# Antibody Fv design against a bacterial 4Fe-4S ferredoxin

Target, a bacterial 4Fe-4S ferredoxin: MTKQKPKGTRKKKCIVEINREWCKGCGICIAFCPKGALTGGDDDKACWSPENCICCGACELRCPDMAIEVKQE

Starting Fv, numbered sequentially along each chain: VH: QVQLVQSGAEVKKPGSSVKVSCKASGGTSSYYAISWVRQAPGQGLEWMGGILPSFGLTNYAQKFQGRVTITADESTSTAYMELSSLRSEDTAVYYCARLRLYGGRLAFDYWGRGTLVTVSS VL: DIQMTQSPSTLSASVGDRVTITCRASEGIYNYLAWYQQKPGKAPKLLIYKASNLQSGVPSRFSGSRSGTEFTLTISSLQPDDFATYYCQQLYTSLPTFGGGTKVEIK

Co-folded model of the target and the binder:
């Protein structure tokens, strides 16, 4: 049985972690994520969705609370 | 208190560009984000995009991507919105507004008075 | 994109009436919703943030509530200063969309 890989460019992979204790809910990453991969949570803090994320790291670099870590895979 | 002072009304021909300014004064926040919202005559509010100057961040509504450019000059506390390839449908009042950050308080809490841009032959 | 559907588009009311305006989000947005008041020729003014929190300086006759994806702005006893157009706005995503507006007119 032969298997073929799908054609096309694989998306960058990463995991975005948000430290809920450090995050103060400024909303910057929600408002300025270029792909809408960060939305509001029920605790006033950001939640990450991998589907739209391009792993650019802007949220990590610009979080004033140092609460976001982008881990490349 | 924060005040947002916008440039005056403009009359433009189709195909040209307009650049509207929004000068922020007052307030003590280290971070501010300025958004641009337009309102055609008799119509509702439409968000166009925003800027957070201290971080060099911009975001645009897809409808305006490619036609709108939002910039800022931190030395004068002034944000700018430039809309190119103007059409008659771009006739509207253009507002700047501050996006309030922190504490689950996201909202546009201060608004400029608006700048009327009229696009006509 | 999250659509915000306001109803009614226009309502007529008398001073003293209880007025209710509804805004429905096309998907879950938790409490990331603001309400604005706009009078003719003027900029919008923030009334409510986080769905139910009254902005400083706004009269207590204004209140906001949420049930699922449905949000309500209530004016408990309409005053002459309250005849205006009201807009909701979601701030749940990086595209903060507005509702279509509700015009409150004097009866």
């Amino acid at each position: 049985m032969t298997k073929q890989k799908p054609k096309g460019t694989r998306k960058k992979k990463c995991i975005v972690e948000i430290n809920r204790e450090w995050c103060k809910g400024c909303g910057i990453c929600i408002a300025f994520c270029p792909k809408g991969a960060l939305t509001g949570g029920d605790d006033d803090k950001a939640c990450w969705s991998p589907e739209n994320c391009i792993c650019c790291g802007a949220c990590e670099l610009r979080c004033p609370d140092m609460a976001i870590e982008v881990k490349q895979e | 208190q924060v005040q947002l002072v916008q440039s005056g009304a403009e009359v433009k021909k189709p195909g040209s560009s307009v650049k509207v300014s929004c000068k922020a004064s007052g307030g003590t926040s280290s971070y501010y984000a300025i958004s641009w919202v337009r309102q055609a005559p008799g119509q509702g509010l439409e968000w166009m995009g925003g800027i957070l100057p201290s971080f060099g961040l911009t975001n645009y509504a897809q409808k305006f991507q490619g036609r709108v450019t939002i910039t800022a000059d931190e030395s004068t506390s002034t944000a700018y919105m430039e809309l190119s390839s103007l059409r008659s449908e771009d006739t509207a009042v253009y507002y700047c507004a501050r996006l309030r950050l922190y504490g689950g308080r996201l909202a546009f809490d201060y608004w400029g008075r608006g700048t009327l841009v009229t696009v006509s032959s | 994109d999250i659509q915000m559907t306001q109803s009614p588009s226009t309502l007529s009311a008398s001073v003293g009436d209880r007025v209710t305006i509804t805004c429905r989000a096309s998907e879950g947005i938790y409490n990331y919703l603001a309400w604005y008041q706009q009078k003719p020729g003027k900029a919008p003014k923030l009334l409510i943030y986080k769905a139910s929190n009254l902005q400083s300086g706004v009269p207590s006759r204004f209140s906001g509530s949420r049930s699922g994806t449905e949000f309500t702005l209530t004016i408990s006893s309409l005053q002459p200063d309250d005849f205006a157009t009201y807009y909701c706005q979601q701030l749940y995503t990086s595209l903060p969309t507005f509702g279509g507006g509700t015009k409150v007119e004097i009866k």

All structures and binding outcomes here are computed predictions, and none has been measured.

## Step 1: Heavy Asn59 and Leu99

Mutating heavy asparagine 59 to proline and heavy leucine 99 to phenylalanine is predicted to loosen binding. In CDR-H2, Asn59 hydrogen-bonds to the backbone of target Ala31 and rests against target Phe32, while Leu99 in CDR-H3 grazes Ala31. Proline cannot donate that bond and phenylalanine may crowd the site, but the variant has no reliable pose and either could be responsible.

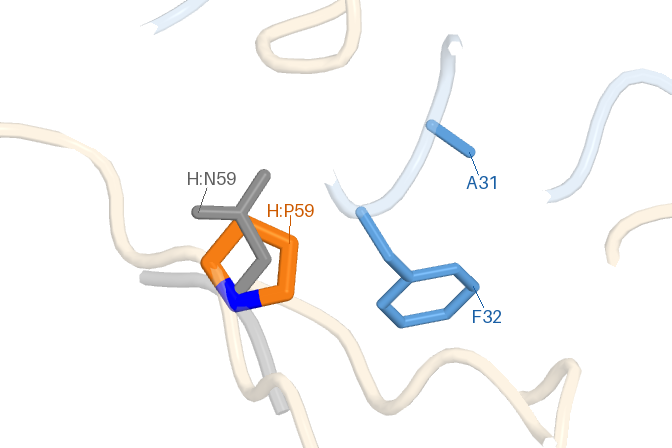
Heavy asparagine 59 to proline, overlaid on the earlier pose by target Ala31 and Phe32, with the old side chain gray, the new one orange and target residues blue. In every panel, a dashed line is a polar contact in that particular model; only those that persist from model to model count as bonds in the text.

## Step 2: Light Ser94

Light serine 94 to glycine, placed in the starting design, shifts predicted binding strongly for the better. This CDR-L3 position trades packing on target Ala31 for a backbone-to-backbone hydrogen bond with target Ile30, probably because glycine lets the loop approach the helix more closely. Heavy Phe55 gains contact with target Pro64, while heavy Tyr31, Leu101 and Leu106 each lose a contact. The variant becomes the current lead.

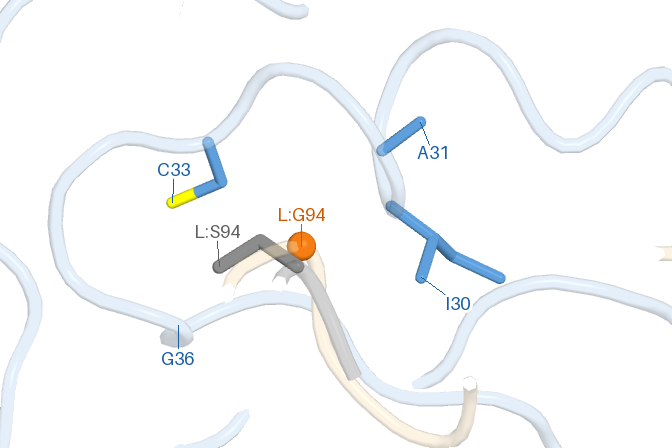
Light serine 94 to glycine, with target Ile30, Ala31, Cys33 and Gly36.

## Step 3: Heavy Leu52 and Leu99

Versus the current lead, heavy leucine 52 to valine with heavy leucine 99 to isoleucine is predicted to bind far worse. Leu52 in CDR-H2 covers the hydrophobic target pair Ile28 and Phe32, which the shorter valine may struggle to reach. Isoleucine also changes the shape next to target Ala31. No dependable pose emerges, and the two effects cannot be separated.

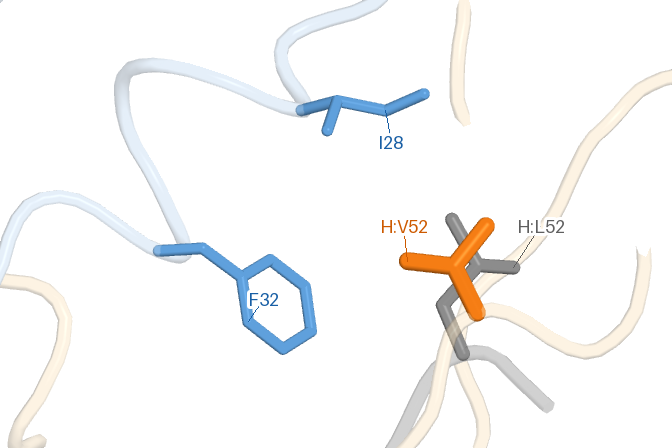
Heavy leucine 52 to valine, with target Ile28 and Phe32.

## Step 4: Light Gln55 and Gly94

With light glutamine 55 to tyrosine and light glycine 94 to serine, modelled binding is much looser. Position 55, in CDR-L2, makes no lasting target contact as either residue. Ser94 packs on target Ala31 and bonds to the target Cys33 backbone but gives up the Ile30 bond, and heavy Phe55 leaves target Ile28. Given step 2, the return to serine is the likelier cause.

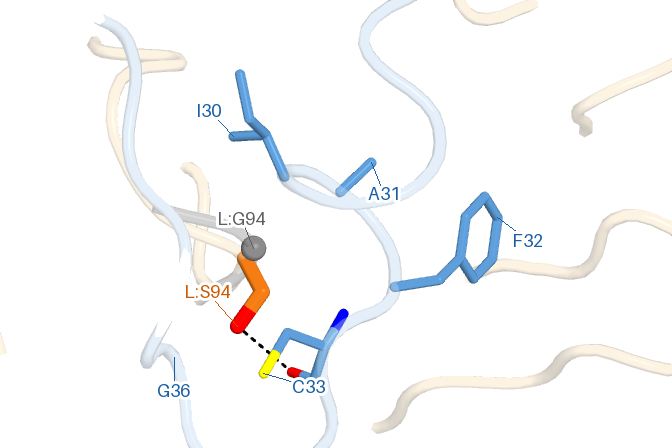
Light glycine 94 to serine, with target Ile30, Ala31, Phe32, Cys33 and Gly36.

## Step 5: Light Tyr32

Light tyrosine 32 to isoleucine sharply weakens the current lead's predicted binding. This CDR-L1 tyrosine lies on target Gly40 and Gly41 and hydrogen-bonds to the Gly41 backbone. Isoleucine keeps only the Gly40 contact, and heavy Gly103 loses its backbone bond with target Gly25. Glycines leave the main chain exposed, which plausibly suits a flat ring with a hydroxyl.

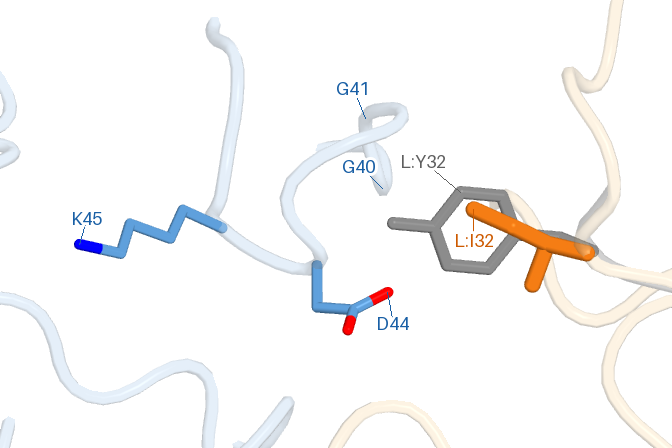
Light tyrosine 32 to isoleucine, with target Gly40, Gly41, Asp44 and Lys45.

## Step 6: Heavy Phe55

Against the current lead, heavy phenylalanine 55 to arginine is predicted to bind better. The CDR-H2 phenylalanine packs on target Ile28, Arg62 and Pro64, whereas arginine makes a hydrogen bond to the Arg62 backbone. A long donor reaching the main chain seems to be worth more here than the ring's packing. Arg55 joins Gly94 in the current lead.

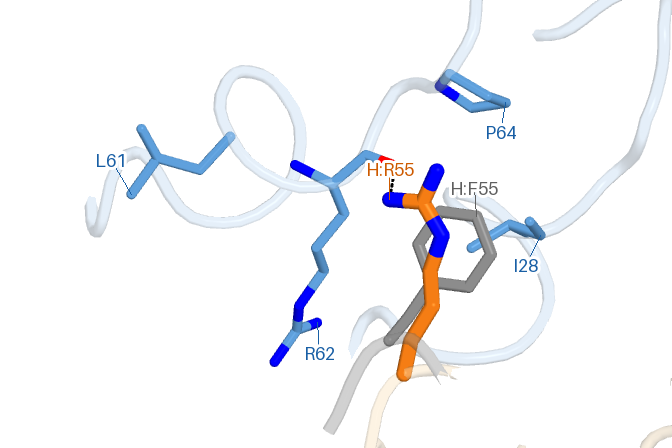
Heavy phenylalanine 55 to arginine, with target Ile28, Leu61, Arg62 and Pro64.

## Step 7: Light Gly94

For light glycine 94 to tryptophan, the prediction is much looser binding. The variant cannot be placed with confidence. Gly94 sits close enough to bond with the target Ile30 backbone, so there is probably no room for an indole where even serine fares poorly.

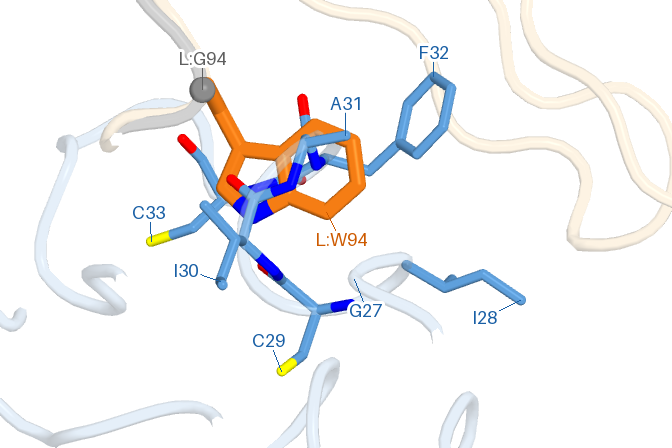
Light glycine 94 to tryptophan, overlaid on the earlier pose beside target Gly27 through Cys33.

## Step 8: Light Thr93

Light threonine 93 to serine, introduced into the current lead, shifts predicted binding unfavorably. Threonine in CDR-L3 packs on target Gly36, while serine only brushes Ile30, Gly36, Leu38 and Thr39. Heavy Ala33 also loses contact with target Phe32. Both residues carry a hydroxyl, so threonine's methyl group probably supplies the fit.

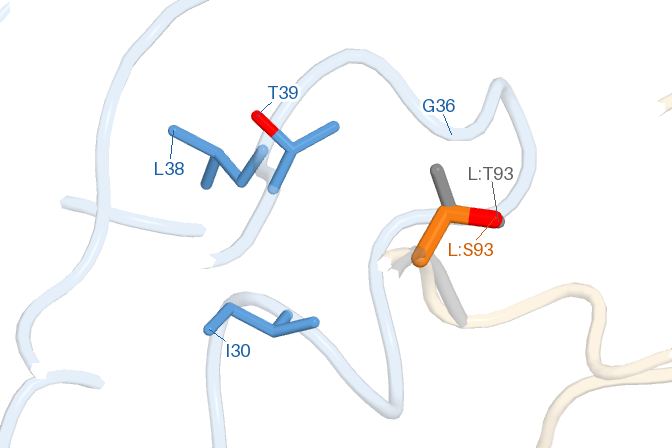
Light threonine 93 to serine, with target Ile30, Gly36, Leu38 and Thr39.

## Step 9: Heavy Arg105

Compared with the current lead, heavy arginine 105 to tyrosine is expected to bind about equally well. Neither side chain at this CDR-H3 position stays in contact with the target, which may explain the tolerance. Heavy Tyr102 picks up packing on target Lys24 without evident benefit, and the mutation is not kept.

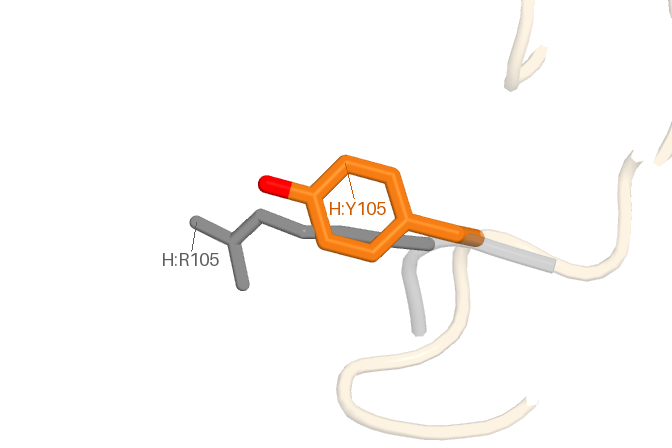
Heavy arginine 105 to tyrosine, with no target residue near enough to draw.

## Step 10: Heavy Leu52 and Leu101

Combining heavy leucine 52 to glutamine with heavy leucine 101 to phenylalanine loosens predicted binding. Gln52 keeps target Phe32 but loses Ile28. In CDR-H3, Phe101 turns glancing contacts into packing on target Cys26, Gly27, Ile28, Ala31 and Phe32. Heavy Asn59 gains a bond to the target Cys33 backbone, and heavy Ala33 leaves Phe32. A polar amide on a hydrophobic patch may outweigh the added packing, though neither mutation is tested alone.

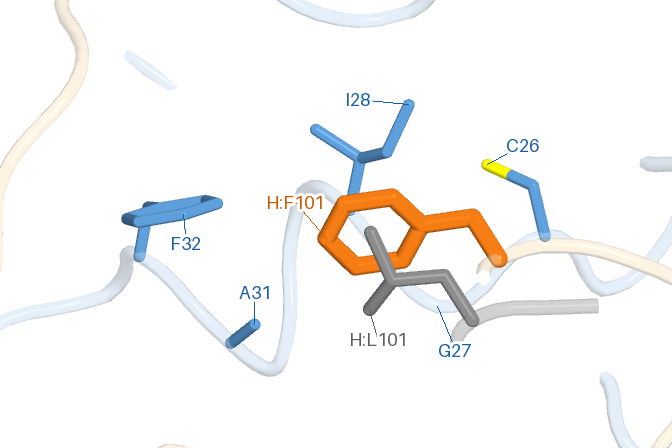
Heavy leucine 101 to phenylalanine, with target Cys26, Gly27, Ile28, Ala31 and Phe32.

## Step 11: Light Thr93

Placing light threonine 93 to glycine in the current lead greatly weakens computed binding, leaving no trustworthy pose. Glycine removes the side chain that packs on target Gly36 and may make the loop too flexible. The loss exceeds that with serine, consistent with trimming the side chain further.

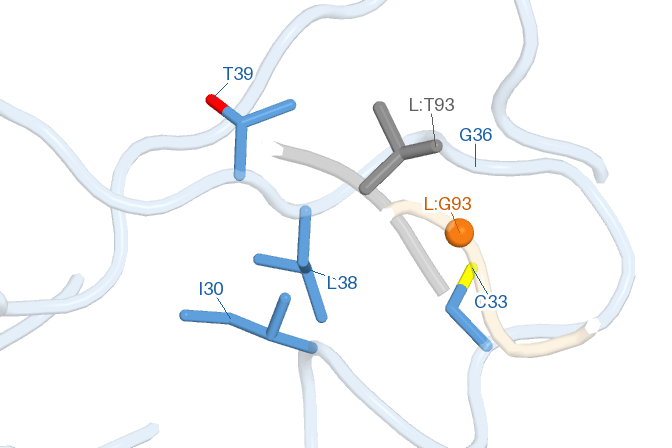
Light threonine 93 to glycine, with target Ile30, Cys33, Gly36, Leu38 and Thr39.

## Step 12: Heavy Gly50

Versus the current lead, heavy glycine 50 to tyrosine is predicted to bind about as well. Where glycine in CDR-H2 only skims target Phe32, tyrosine packs on Ala31 and Phe32 and bonds to the Ala31 backbone. Heavy Asn59 gains the target Cys33 bond, while heavy Ala33 loses Phe32. The contacts do not explain why the additions bring no gain, and Gly50 stays.

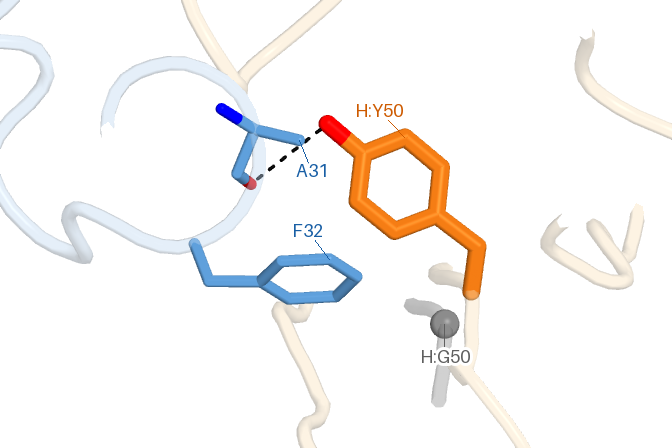
Heavy glycine 50 to tyrosine, with target Ala31 and Phe32.

## Step 13: Light Tyr92 and Gly94

With light tyrosine 92 to aspartate and light glycine 94 to serine, predicted binding is far looser and the pose is unresolved. Tyr92 in CDR-L3 packs on target Thr39 and Gly40 and pairs its backbone with Gly40. Aspartate removes the ring and puts negative charge near an acidic stretch of the target. Ser94 is already unfavorable, so aspartate's share is unknown.

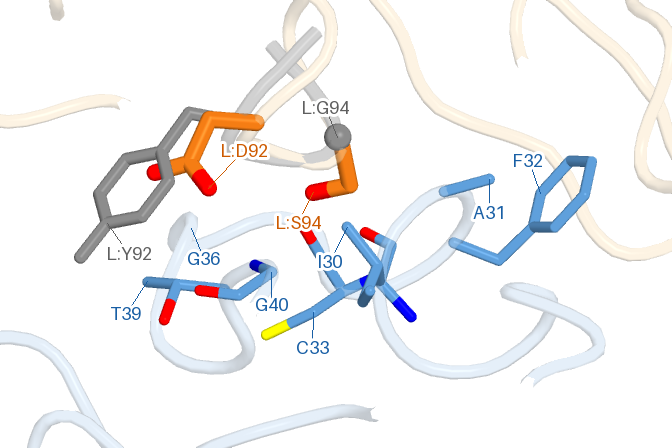
Light tyrosine 92 to aspartate and glycine 94 to serine, overlaid on the earlier pose with target Ile30 through Cys33, Gly36, Thr39 and Gly40.

## Step 14: Heavy Leu101

Heavy leucine 101 to isoleucine moves the current lead's predicted binding the wrong way. Leucine lightly touches target Gly25 through Ile28 and Ala31, whereas isoleucine packs on Ile28. Heavy Asn59 gains the target Cys33 bond, but light Tyr92 loses both its packing and its backbone bond with target Gly40. The altered branching may shift the Fv at the light chain's expense.

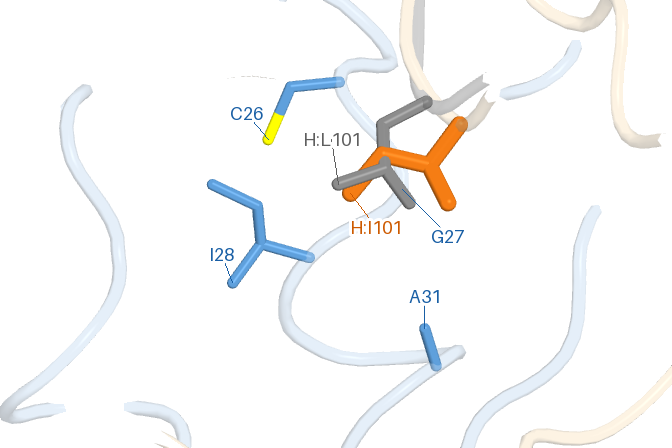
Heavy leucine 101 to isoleucine, with target Cys26, Gly27, Ile28 and Ala31.

## Step 15: Light Tyr32 and Thr93

Relative to the current lead, light tyrosine 32 to threonine with light threonine 93 to leucine is predicted to bind far worse. No reliable pose is found. Threonine is probably too short to cover target Gly40 and Gly41, and leucine may fit poorly against target Gly36. Step 5 suggests that losing Tyr32 could suffice, so leucine's own effect remains open.

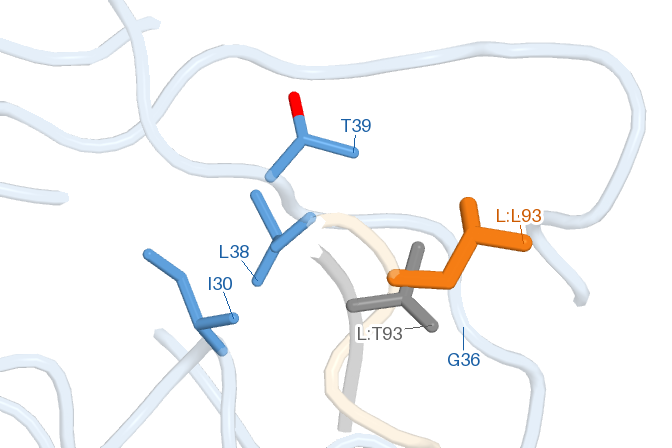
Light threonine 93 to leucine, with target Ile30, Gly36, Leu38 and Thr39.

## Step 16: Heavy Arg105 and light Pro96

Pairing heavy arginine 105 to tyrosine with light proline 96 to tyrosine tightens predicted binding. Tyr105 still has no steady target contact, and Tyr96 in CDR-L3 just reaches target Ala31, where proline makes no lasting contact. Elsewhere, heavy Asn59 bonds to the target Cys33 backbone, heavy Tyr102 packs on target Gly25, and light Leu95 packs on target Lys35.

Tyr105 alone is neutral in step 9, which points to Tyr96, by itself or with its partner, perhaps through reshaping the loops. Both mutations enter the current lead.

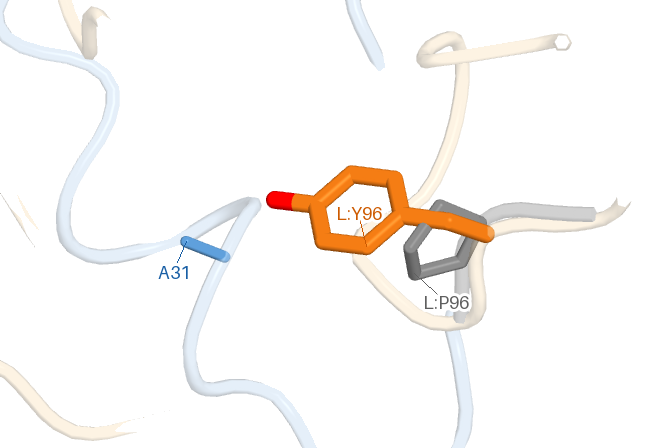
Light proline 96 to tyrosine, with target Ala31.

## Step 17: Heavy Leu99

Heavy leucine 99 to aspartate, placed in the current lead, shifts modelled binding steeply downward, with no credible pose. Leu99 only grazes target Ala31, so lost contact explains little. It may instead support CDR-H3 from a nonpolar setting that suits a carboxylate poorly.

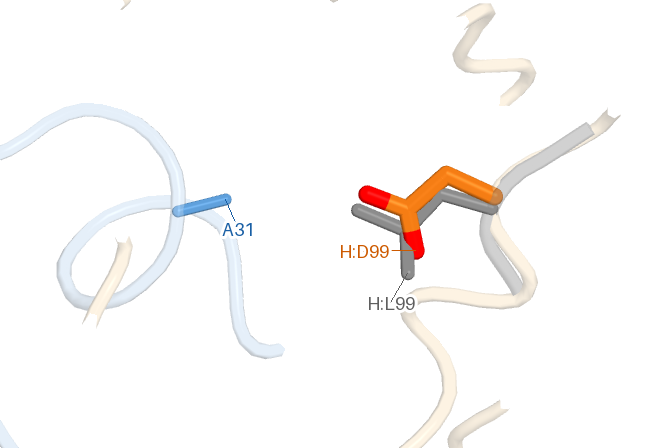
Heavy leucine 99 to aspartate, overlaid on the earlier pose near target Ala31.

## The final design and what the target favors

The best design is the lead from step 16, carrying heavy Arg55 and Tyr105 and light Gly94 and Tyr96. It is predicted to bind far better than the starting design, with a confidently modelled interface.

Final sequence: VH: QVQLVQSGAEVKKPGSSVKVSCKASGGTSSYYAISWVRQAPGQGLEWMGGILPSRGLTNYAQKFQGRVTITADESTSTAYMELSSLRSEDTAVYYCARLRLYGGYLAFDYWGRGTLVTVSS VL: DIQMTQSPSTLSASVGDRVTITCRASEGIYNYLAWYQQKPGKAPKLLIYKASNLQSGVPSRFSGSRSGTEFTLTISSLQPDDFATYYCQQLYTGLYTFGGGTKVEIK

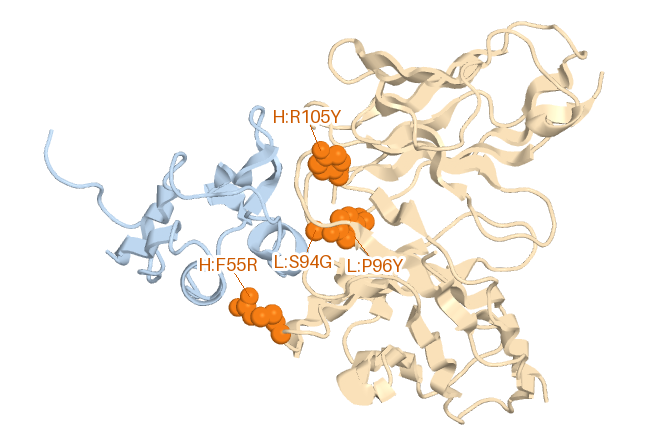
The final complex, with the target pale blue, the binder pale orange and the side chains that differ from the start as orange spheres.

The predictions favor close approach to the target's backbone. Light 94 does best as glycine, bonding with target Ile30, and light 93 as threonine against target Gly36. Tyrosines at light 30, 32 and 92 cover target Thr39 through Asp42, while light Lys50 forms a salt bridge with target Asp44. Tyrosine is also favored at light 96, at least alongside heavy Tyr105.

On the heavy chain, the modelled interface uses leucines at 52 and 57 over the patch around target Phe32, with hydrogen-bond donors beside them: Arg55 for the target Arg62 backbone and Asn59 for those of Ala31 and Cys33. Heavy Tyr102 and Gly103 hold the target loop at Gly25 and Cys26.

The predictions argue against adding a side chain at light 94, trimming light Thr93, removing the ring at light 32, or placing aspartate at heavy 99 or isoleucine at heavy 101. Replacing heavy Leu52, heavy Asn59 or light Tyr92 also looks risky, though that evidence comes only from paired mutations. Extra aromatic packing, as at heavy 50, does not by itself improve predicted binding.